# Substitutions in an antibody Fv modelled against ribosomal protein eL38

The binder covered a surface of the large ribosomal subunit protein eL38 (from Bilateria) made up of two helical stretches and an adjoining proline-containing loop. Along the helices, positively charged side chains lay among hydrophobic and small polar ones.

Target sequence: MPKEVKDIKHFLLIARRKDARSVIIKRNSERVTRQGNTKFKVRCSRYLYTLSVGDKEKAEKLKQSLPPGLNVKEIKPNSKST

Starting Fv: VH: QVQLQESGPGLVKPSETLSLTCTVSGFIDEFDVLHWVRQAPGKGLEWLGVIYGDGYAYYNTPFTSRLTISVDTSKNQFSLKLSSVTAADTAVYYCARHGVNGNMHWGQGTLVTVSS VL: EIVLTQSPDFQSVTPKEKVTITCRASQSVSSNLHWYQQKPDQSPKLLIKHASTLASGIPSRFSGSGSGTDFTLTINSLEAEDAATYYCQQTGSWVLTFGQGTKLEIK

Backbone model:
């Protein structure tokens, strides 16, 4: 059952849990939204937790702050950035 | 522009606690990922541990009983304490920080010698 | 603990040659493998992140490839300033590790 998380610090606490298995990062292009939108989805045993980050700089910092050892999959928009 | 600087005593006696501080230019925030890495003379790099800007720390397995890493956001500093040192702890100690654009920023390193 | 084994330990190379350094992980790290350059009396410098992404400000003669357990750093047309020790580093587990290093010298 998906759960929305609105606080980056709370998302990081969830991602550090022993039952956190994978993270999907989906980026929307600036063409789709005024600012661009990046969603971070961490899969745990019971729930899929989703955080939306509008600020591109904060999203990149969060990506770099993800715990090691998680299976991270990034879904890029129709763009050339990695 | 972003600089890290290690500071602390260059000489520590065996059995005592090695204590280092890394001062970071700019502010430390909750996203920051801050590392300590060391390199014994003539040897390779050894990761000691990480601390996040929110205070969460994780240590390399051999160091879990002796190592404490902490962060003081009000001073833009993070620190290392390694207890019960021996000659094997003689090394150049580096602090490092993840950059906003995915770059990695390293301090210049500081040599700590453990000697009687 | 994930052990990284680099090959070779040492290589003496002629300028302008293509240089290949390998890193083998004891367990899969997916693409969580990074390459660092360290010159004498200097701190390490990130070259390649996530197996193949060139770090900011790094010349295009450097490239990386691989996934899982087998990774390669390539220097196309070696320059004199590339004499250094190179380390792979993995972030596929909570305990981060480095390879033992590969020292490159210029003939």
């Amino acid at each position: 059952m998906p759960k929305e998380v609105k606080d980056i610090k709370h998302f990081l606490l969830i991602a550090r849990r022993k039952d956190a298995r994978s993270v999907i990062i989906k980026r929307n292009s600036e063409r789709v939204t005024r600012q661009g939108n990046t969603k971070f989805k961490v899969r745990c045993s019971r729930y899929l937790y989703t955080l939306s980050v509008g600020d591109k700089e904060k999203a990149e910092k969060l990506k770099q702050s993800l715990p090691p050892g998680l299976n991270v999959k990034e879904i890029k928009p129709n763009s050339k950035s990695t | 522009q972003v600089q890290l600087q290690e500071s602390g005593p260059g000489l520590v006696k065996p059995s005592e606690t090695l204590s280092l501080t890394c001062t970071v230019s700019g502010f430390i925030d909750e996203f920051d990922v801050l590392h300590w890495v060391r390199q014994a003379p003539g040897k390779g790099l050894e990761w000691l541990g990480v601390i996040y800007g929110d205070g969460y720390a994780y240590y390399n397995t051999p160091f879990t009983s002796r190592l404490t890493i902490s962060v003081d956001t009000s001073k833009n500093q993070f620190s290392l304490k390694l207890s019960s040192v021996t000659a094997a702890d003689t090394a150049v100690y580096y602090c490092a920080r993840h950059g906003v654009n995915g770059n990695m920023h390293w301090g210049q390193g500081t040599l700590v010698t453990v000697s009687s | 603990e994930i052990v990284l084994t680099q090959s070779p330990d040492f290589q003496s190379v002629t300028p302008k040659e293509k240089v290949t350094i390998t890193c083998r992980a004891s367990q899969s790290v997916s693409s969580n493998l990074h390459w660092y350059q360290q010159k004498p009396d200097q701190s390490p410098k990130l070259l390649i992140k996530h197996a193949s992404t060139l770090a900011s400000g790094i010349p295009s003669r450097f490239s990386g490839s691989g996934s899982g357990t087998d990774f390669t750093l390539t220097i196309n047309s070696l320059e004199a300033e590339d004499a250094a020790t190179y380390y792979c580093q993995q972030t596929g587990s909570w305990v981060l590790t480095f390879g033992q290093g590969t020292k490159l010298e210029i003939k």

Nothing was measured experimentally, and all structures and effects on binding were computed predictions. Residues are numbered sequentially along each chain, with binder residues labelled heavy or light. Each mutant was made from the current lead, the best design up to that point, and compared with it.

## Heavy F31->W/D54->E

In the starting design, heavy F31 of CDR-H1 rested against target I8, K58, K61 and L62, while heavy D54 of CDR-H2 formed a salt bridge with target R16. The modelled interface deteriorated when both were enlarged. The mutant could not be placed reliably, so its contacts were unknown. Each substitution preserved chemical character, which suggested a problem of size or reach at one or both sites.

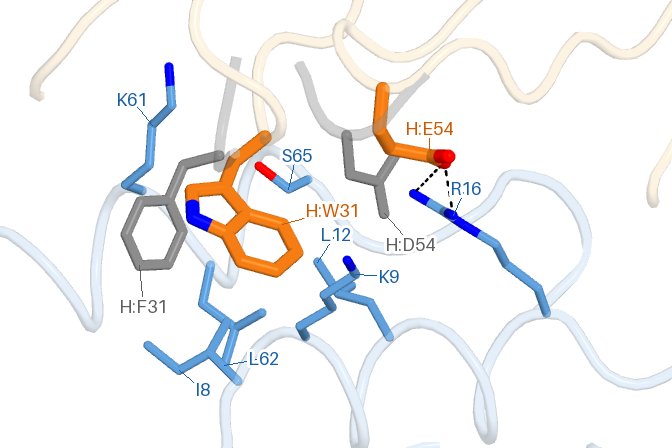
Heavy F31->W/D54->E near target I8, K9, L12, R16, K61, L62 and S65, with old side chains in gray, new ones in orange and target residues in blue. Each close-up shows one of several predicted models, with close polar atoms joined by dashes; the text goes by what most predictions agree on, which may be fewer bonds.

## Heavy Y52->F/Y56->D

Both CDR-H2 tyrosines lay against target R16, and heavy Y52 also touched target S65. Removing the hydroxyl from one and replacing the other with aspartate worsened the modelled interface. No dependable binding geometry emerged. Aromatic rings pack well against the flat, charged end of arginine, so losing the ring at heavy 56 was a plausible cause, although the missing hydroxyl may also have mattered.

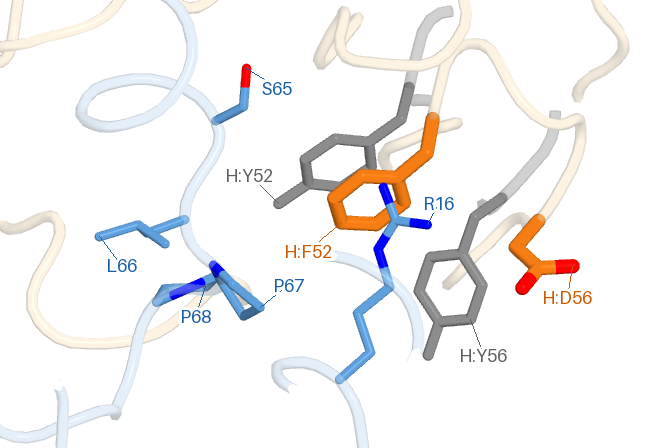
Heavy Y52->F/Y56->D, laid onto the earlier design's pose, beside target R16 and S65 to P68.

## Heavy V33->T/Y52->D

Heavy V33 in CDR-H1 contacted target S65, as did heavy Y52, which also reached target R16. Here the modelled interface deteriorated sharply, and the mutant's position was uncertain. Threonine roughly keeps valine's shape but adds a hydroxyl, while aspartate trades a broad ring for a short, charged group. Together they probably reduced packing and introduced polar atoms that were costly to bury.

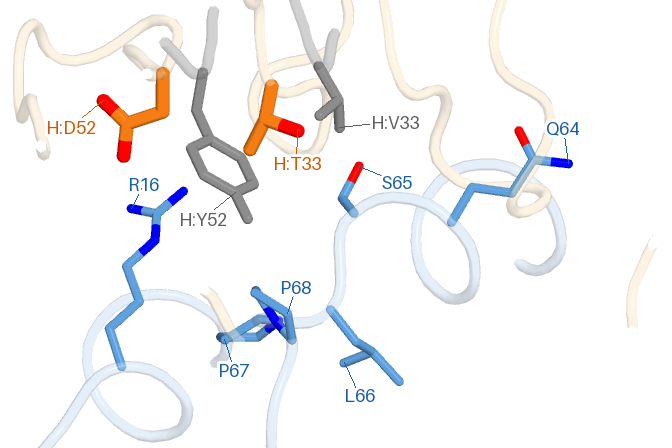
Heavy V33->T/Y52->D, superimposed on the earlier design's pose, with target R16 and Q64 to P68.

## Light S93->F/W94->Y

In CDR-L3, light S93 grazed target P68 and G69, whereas light W94 lay across target R16, P67 and P68. The mutant had a poorer modelled interface and no trustworthy pose. Tyrosine may have been too small to span the arginine and both prolines, or phenylalanine may have crowded the target loop.

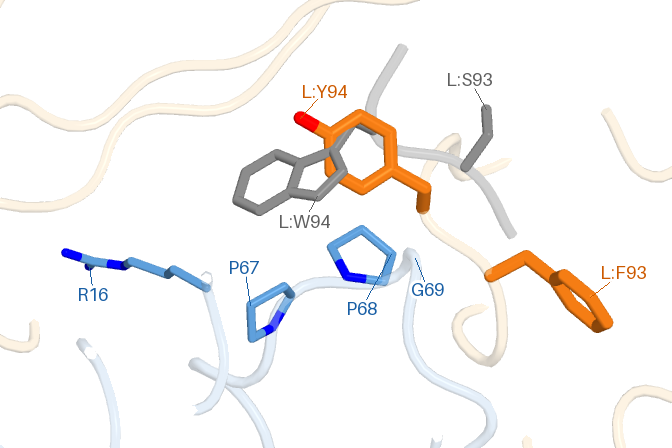
Light S93->F/W94->Y beside target R16, P67, P68 and G69.

## Light T91->H

Light T91, also in CDR-L3, made only marginal contact with target P68 and G69. Histidine left the modelled interface essentially unchanged, and the starting design remained the current lead. Light H91 formed a backbone-to-backbone hydrogen bond with target G69, but this bond, which involves no side-chain atoms, brought no evident net benefit.

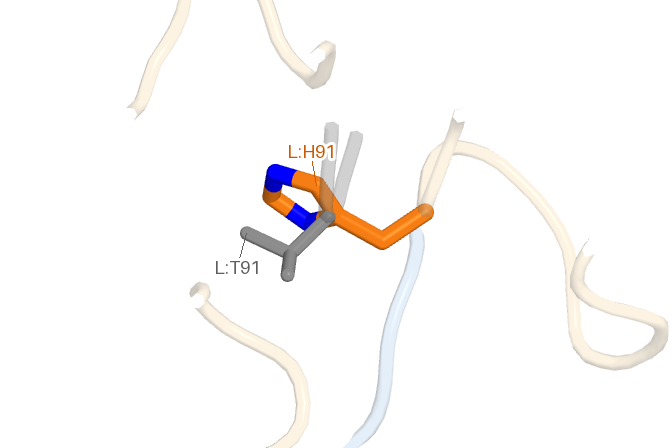
Light T91->H, with no target residue close enough to be drawn.

## Heavy G102->T/light W94->Q

Heavy G102 in CDR-H3 just reached target Q64, and light W94 covered target R16, P67 and P68. With both replaced, the modelled interface deteriorated, and no contacts could be assigned with confidence. A flexible, polar glutamine seemed a poor stand-in for an indole against proline rings, though the loss of glycine's backbone freedom could have contributed.

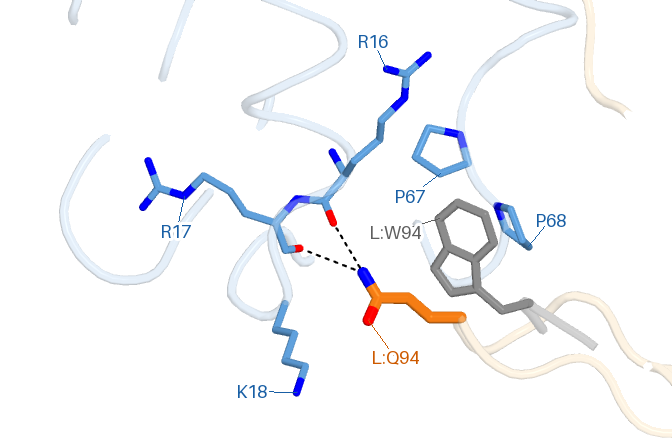
Light W94->Q with target R16, R17, K18, P67 and P68.

## Heavy F31->L/V33->L

Heavy F31 contacted target I8, K58, K61 and L62, and heavy V33 met target S65. The modelled interface neither improved nor deteriorated appreciably, so the leucines were not kept.

Heavy L31 sat against target I8, L12 and K61 and hydrogen-bonded through its backbone to target S65, which heavy L33 also touched. Heavy Y52 gained contact with target L12 and a hydrogen bond to the target S65 backbone, and heavy Y58 reached target R16. However, light W94 lost target P67 and P68, which may have cancelled these gains.

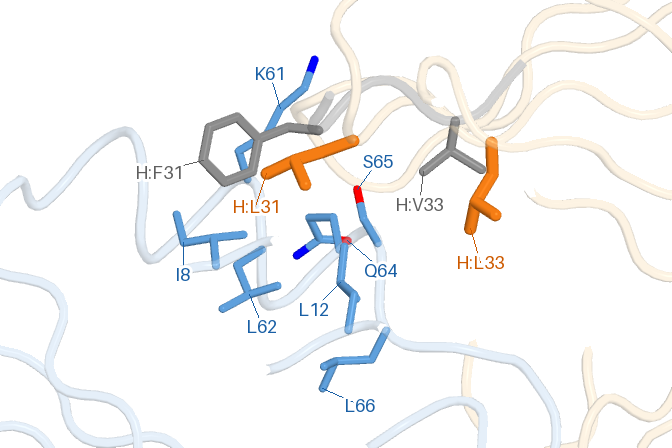
Heavy F31->L/V33->L among target I8, L12, K61, L62 and Q64 to L66.

## Heavy V100->N/light T91->E

Heavy V100 in CDR-H3 brushed target Q64, and light T91 brushed target P68 and G69. The modelled interface improved greatly, and this mutant became the current lead.

Heavy N100 still made little contact with target Q64, while light E91 formed a main-chain hydrogen bond with the backbone of target G69. Histidine had made the same bond without benefit, so the contacts did not explain the gain. An added negative charge may have suited this basic target, but the effects of the two substitutions could not be separated.

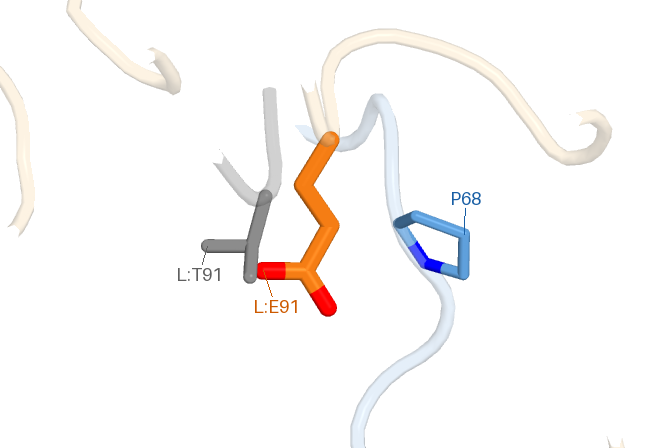
Light T91->E next to target P68.

## Light E91->W/L96->W

Light E91 held the backbone hydrogen bond to target G69, and light L96 in CDR-L3 lightly touched target P68. Tryptophan at both sites caused a large deterioration of the modelled interface, with no reliable placement on the target. Two bulky rings may have left too little room for the target loop, and any benefit of the glutamate's charge would also have been lost.

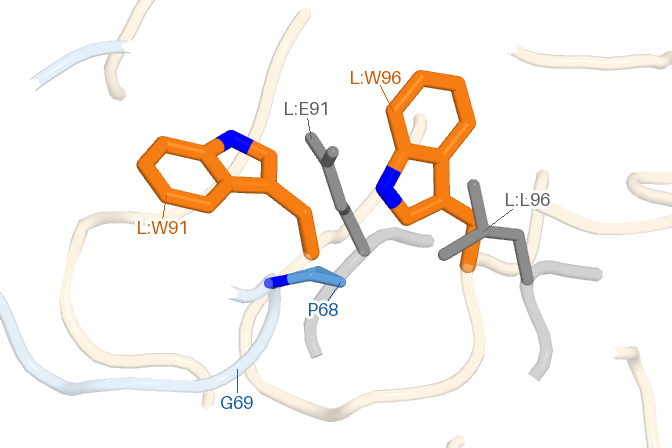
Light E91->W/L96->W beside target P68 and G69.

## Heavy H98->K/N100->E

Within CDR-H3, heavy H98 had no persistent target contact, and heavy N100 only skimmed target Q64. This pair improved the modelled interface and was carried forward in the current lead.

Heavy K98 now lay against target Q64, and the backbone of heavy G102 gained a hydrogen bond to the same residue. Heavy E100 made no lasting contact. Lysine's longer reach may have helped seat the loop against the helix, although an indirect contribution from the glutamate remained possible.

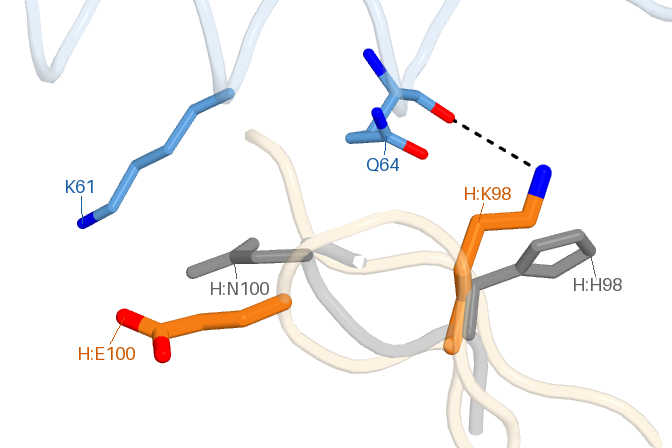
Heavy H98->K/N100->E with target K61 and Q64.

## Heavy Y56->F/G102->Y

Heavy Y56 rested on target R16, and heavy G102 bonded through its backbone to target Q64. Little changed in the quality of the modelled interface, and the current lead was retained.

Heavy F56 still met target R16, suggesting that the hydroxyl was dispensable. Heavy Y102 kept the backbone bond and added packing against target K63 and Q64, while the heavy N101 backbone also bonded to target Q64. Perhaps offsetting this, heavy F31 lost its packing and backbone hydrogen bond with target S65.

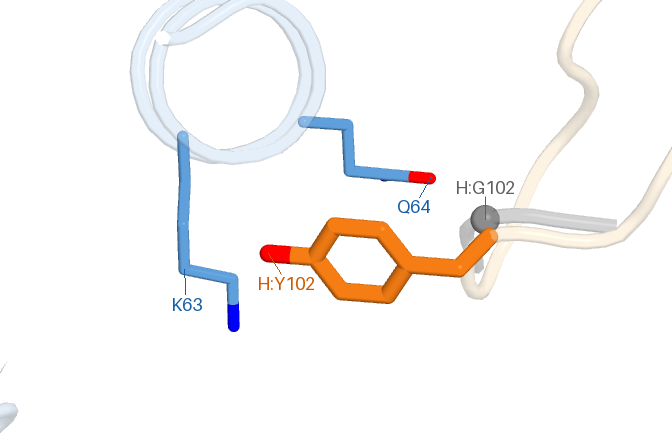
Heavy G102->Y beside target K63 and Q64.

## Heavy Y56->K

This substitution put a flexible, positive side chain in place of the heavy Y56 ring that lay against target R16. The modelled interface deteriorated markedly. Heavy K56 scarcely reached the arginine, and heavy F31 lost its packing and hydrogen bond with target S65. Loss of the ring, compounded by repulsion between like charges, was the likely reason.

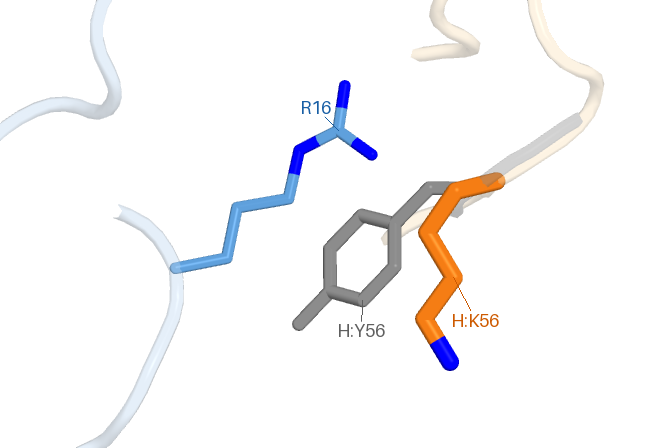
Heavy Y56->K next to target R16.

## Heavy K98->P/light W94->L

Heavy K98 contacted target Q64, and light W94 spanned target R16, P67 and P68. A much poorer modelled interface resulted, and the binding geometry was left unresolved. Proline may have distorted CDR-H3, while leucine lacks tryptophan's broad, flat face. Tyrosine, glutamine and leucine at light 94 had each accompanied a deterioration, though always alongside another substitution.

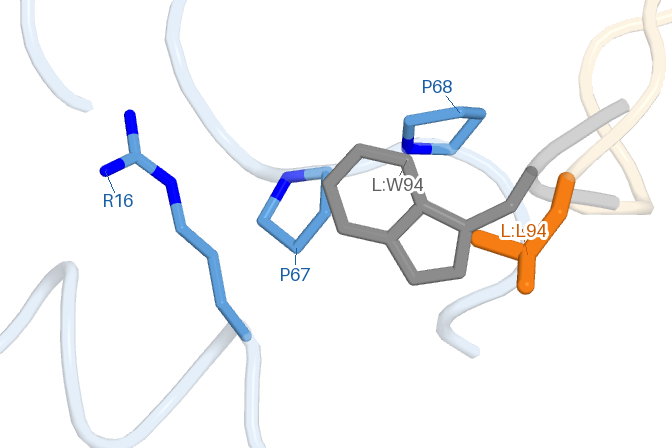
Light W94->L with target R16, P67 and P68.

## Heavy Y56->D

Aspartate was introduced on its own in place of heavy Y56, whose ring touched target R16. The modelled interface deteriorated severely, even though heavy D56 formed a salt bridge with that arginine and heavy Y58 gained contact with it. Taken with the phenylalanine and lysine mutants, this implied that the position needed an aromatic face, for which a complementary charge could not compensate.

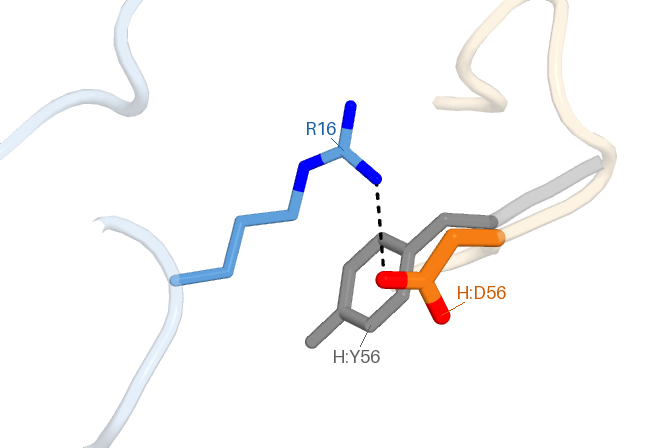
Heavy Y56->D next to target R16.

## Heavy D54->Q/G102->N

Heavy D54 was paired by charge with target R16, and the heavy G102 backbone was bonded to target Q64. Replacing both with amides made the modelled interface far worse.

Heavy Q54 hydrogen-bonded to target R16 and the backbone of target K9, and touched target K9 and L13. Heavy N102 kept only slight contact with target Q64. Heavy E30 and F31 reached target L12, and the heavy E30 backbone bonded to target R16, but heavy F31 lost target S65 and light W94 lost target P68. The new contacts apparently could not make up for the lost salt bridge, backbone bonds and packing.

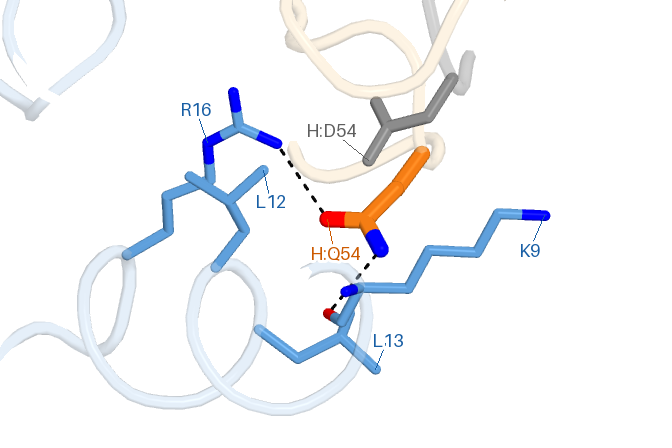
Heavy D54->Q among target K9, L12, L13 and R16.

## Heavy Y52->W

In the current lead, heavy Y52 lay against target R16. With tryptophan there, the modelled interface improved, and the substitution was kept.

Heavy W52 retained the arginine contact, extended to target P67 and P68, and hydrogen-bonded to both the backbone and side chain of target S65. Heavy D32 gained a salt bridge with target K61, heavy D54 reached target K9, and heavy F31 exchanged target L62 for L12. The larger indole probably bridged helix and loop more fully while still offering a hydrogen-bond donor.

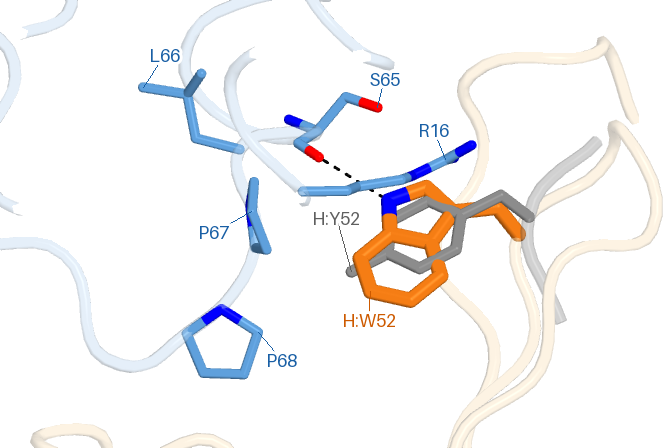
Heavy Y52->W with target R16 and S65 to P68.

## The design with heavy Y52->W/H98->K/V100->E and light T91->E

The best design overall had a confidently predicted interface that was greatly improved over the starting one.

Final Fv: VH: QVQLQESGPGLVKPSETLSLTCTVSGFIDEFDVLHWVRQAPGKGLEWLGVIWGDGYAYYNTPFTSRLTISVDTSKNQFSLKLSSVTAADTAVYYCARKGENGNMHWGQGTLVTVSS VL: EIVLTQSPDFQSVTPKEKVTITCRASQSVSSNLHWYQQKPDQSPKLLIKHASTLASGIPSRFSGSGSGTDFTLTINSLEAEDAATYYCQQEGSWVLTFGQGTKLEIK

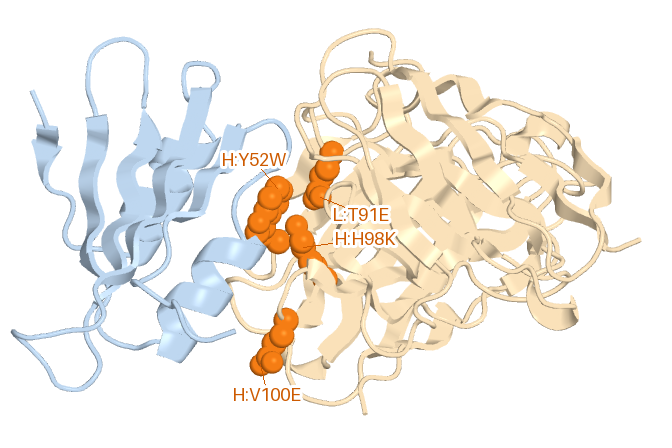
The whole final complex, with the target in pale blue, the binder in pale orange and side chains that differ from the start as orange spheres.

## What the predictions favored against eL38

The predictions favored aromatic side chains around target R16, P67 and P68: tryptophan at heavy 52 and light 94, and tyrosine or phenylalanine at heavy 56. Acidic residues complemented the basic helices, with heavy D54 pairing with target K9 and R16, and heavy D29 and D32 with target K61, which also lay near the like charge of heavy R97. Hydrophobic heavy F31 covered target I8, L12 and K61, and heavy V33 met target S65, with leucines tolerated as a pair.

In CDR-H3, heavy K98 and the heavy G102 backbone engaged target Q64, while the heavy N101 backbone bonded to target E60. At the target loop, light L96 touched P68 and light E91 made a backbone bond to G69. Heavy K98 and light E91 were each favored only as part of a double substitution.

The predictions argued against either charge at heavy 56, even one that formed a salt bridge. With less certainty, because the substitutions came in pairs, they disfavored smaller residues at heavy 52 or light 94, replacement of heavy D54, proline at heavy 98, and tryptophans at both light 91 and 96. Added contacts brought no predicted gain when existing ones with target S65 or the target prolines were given up.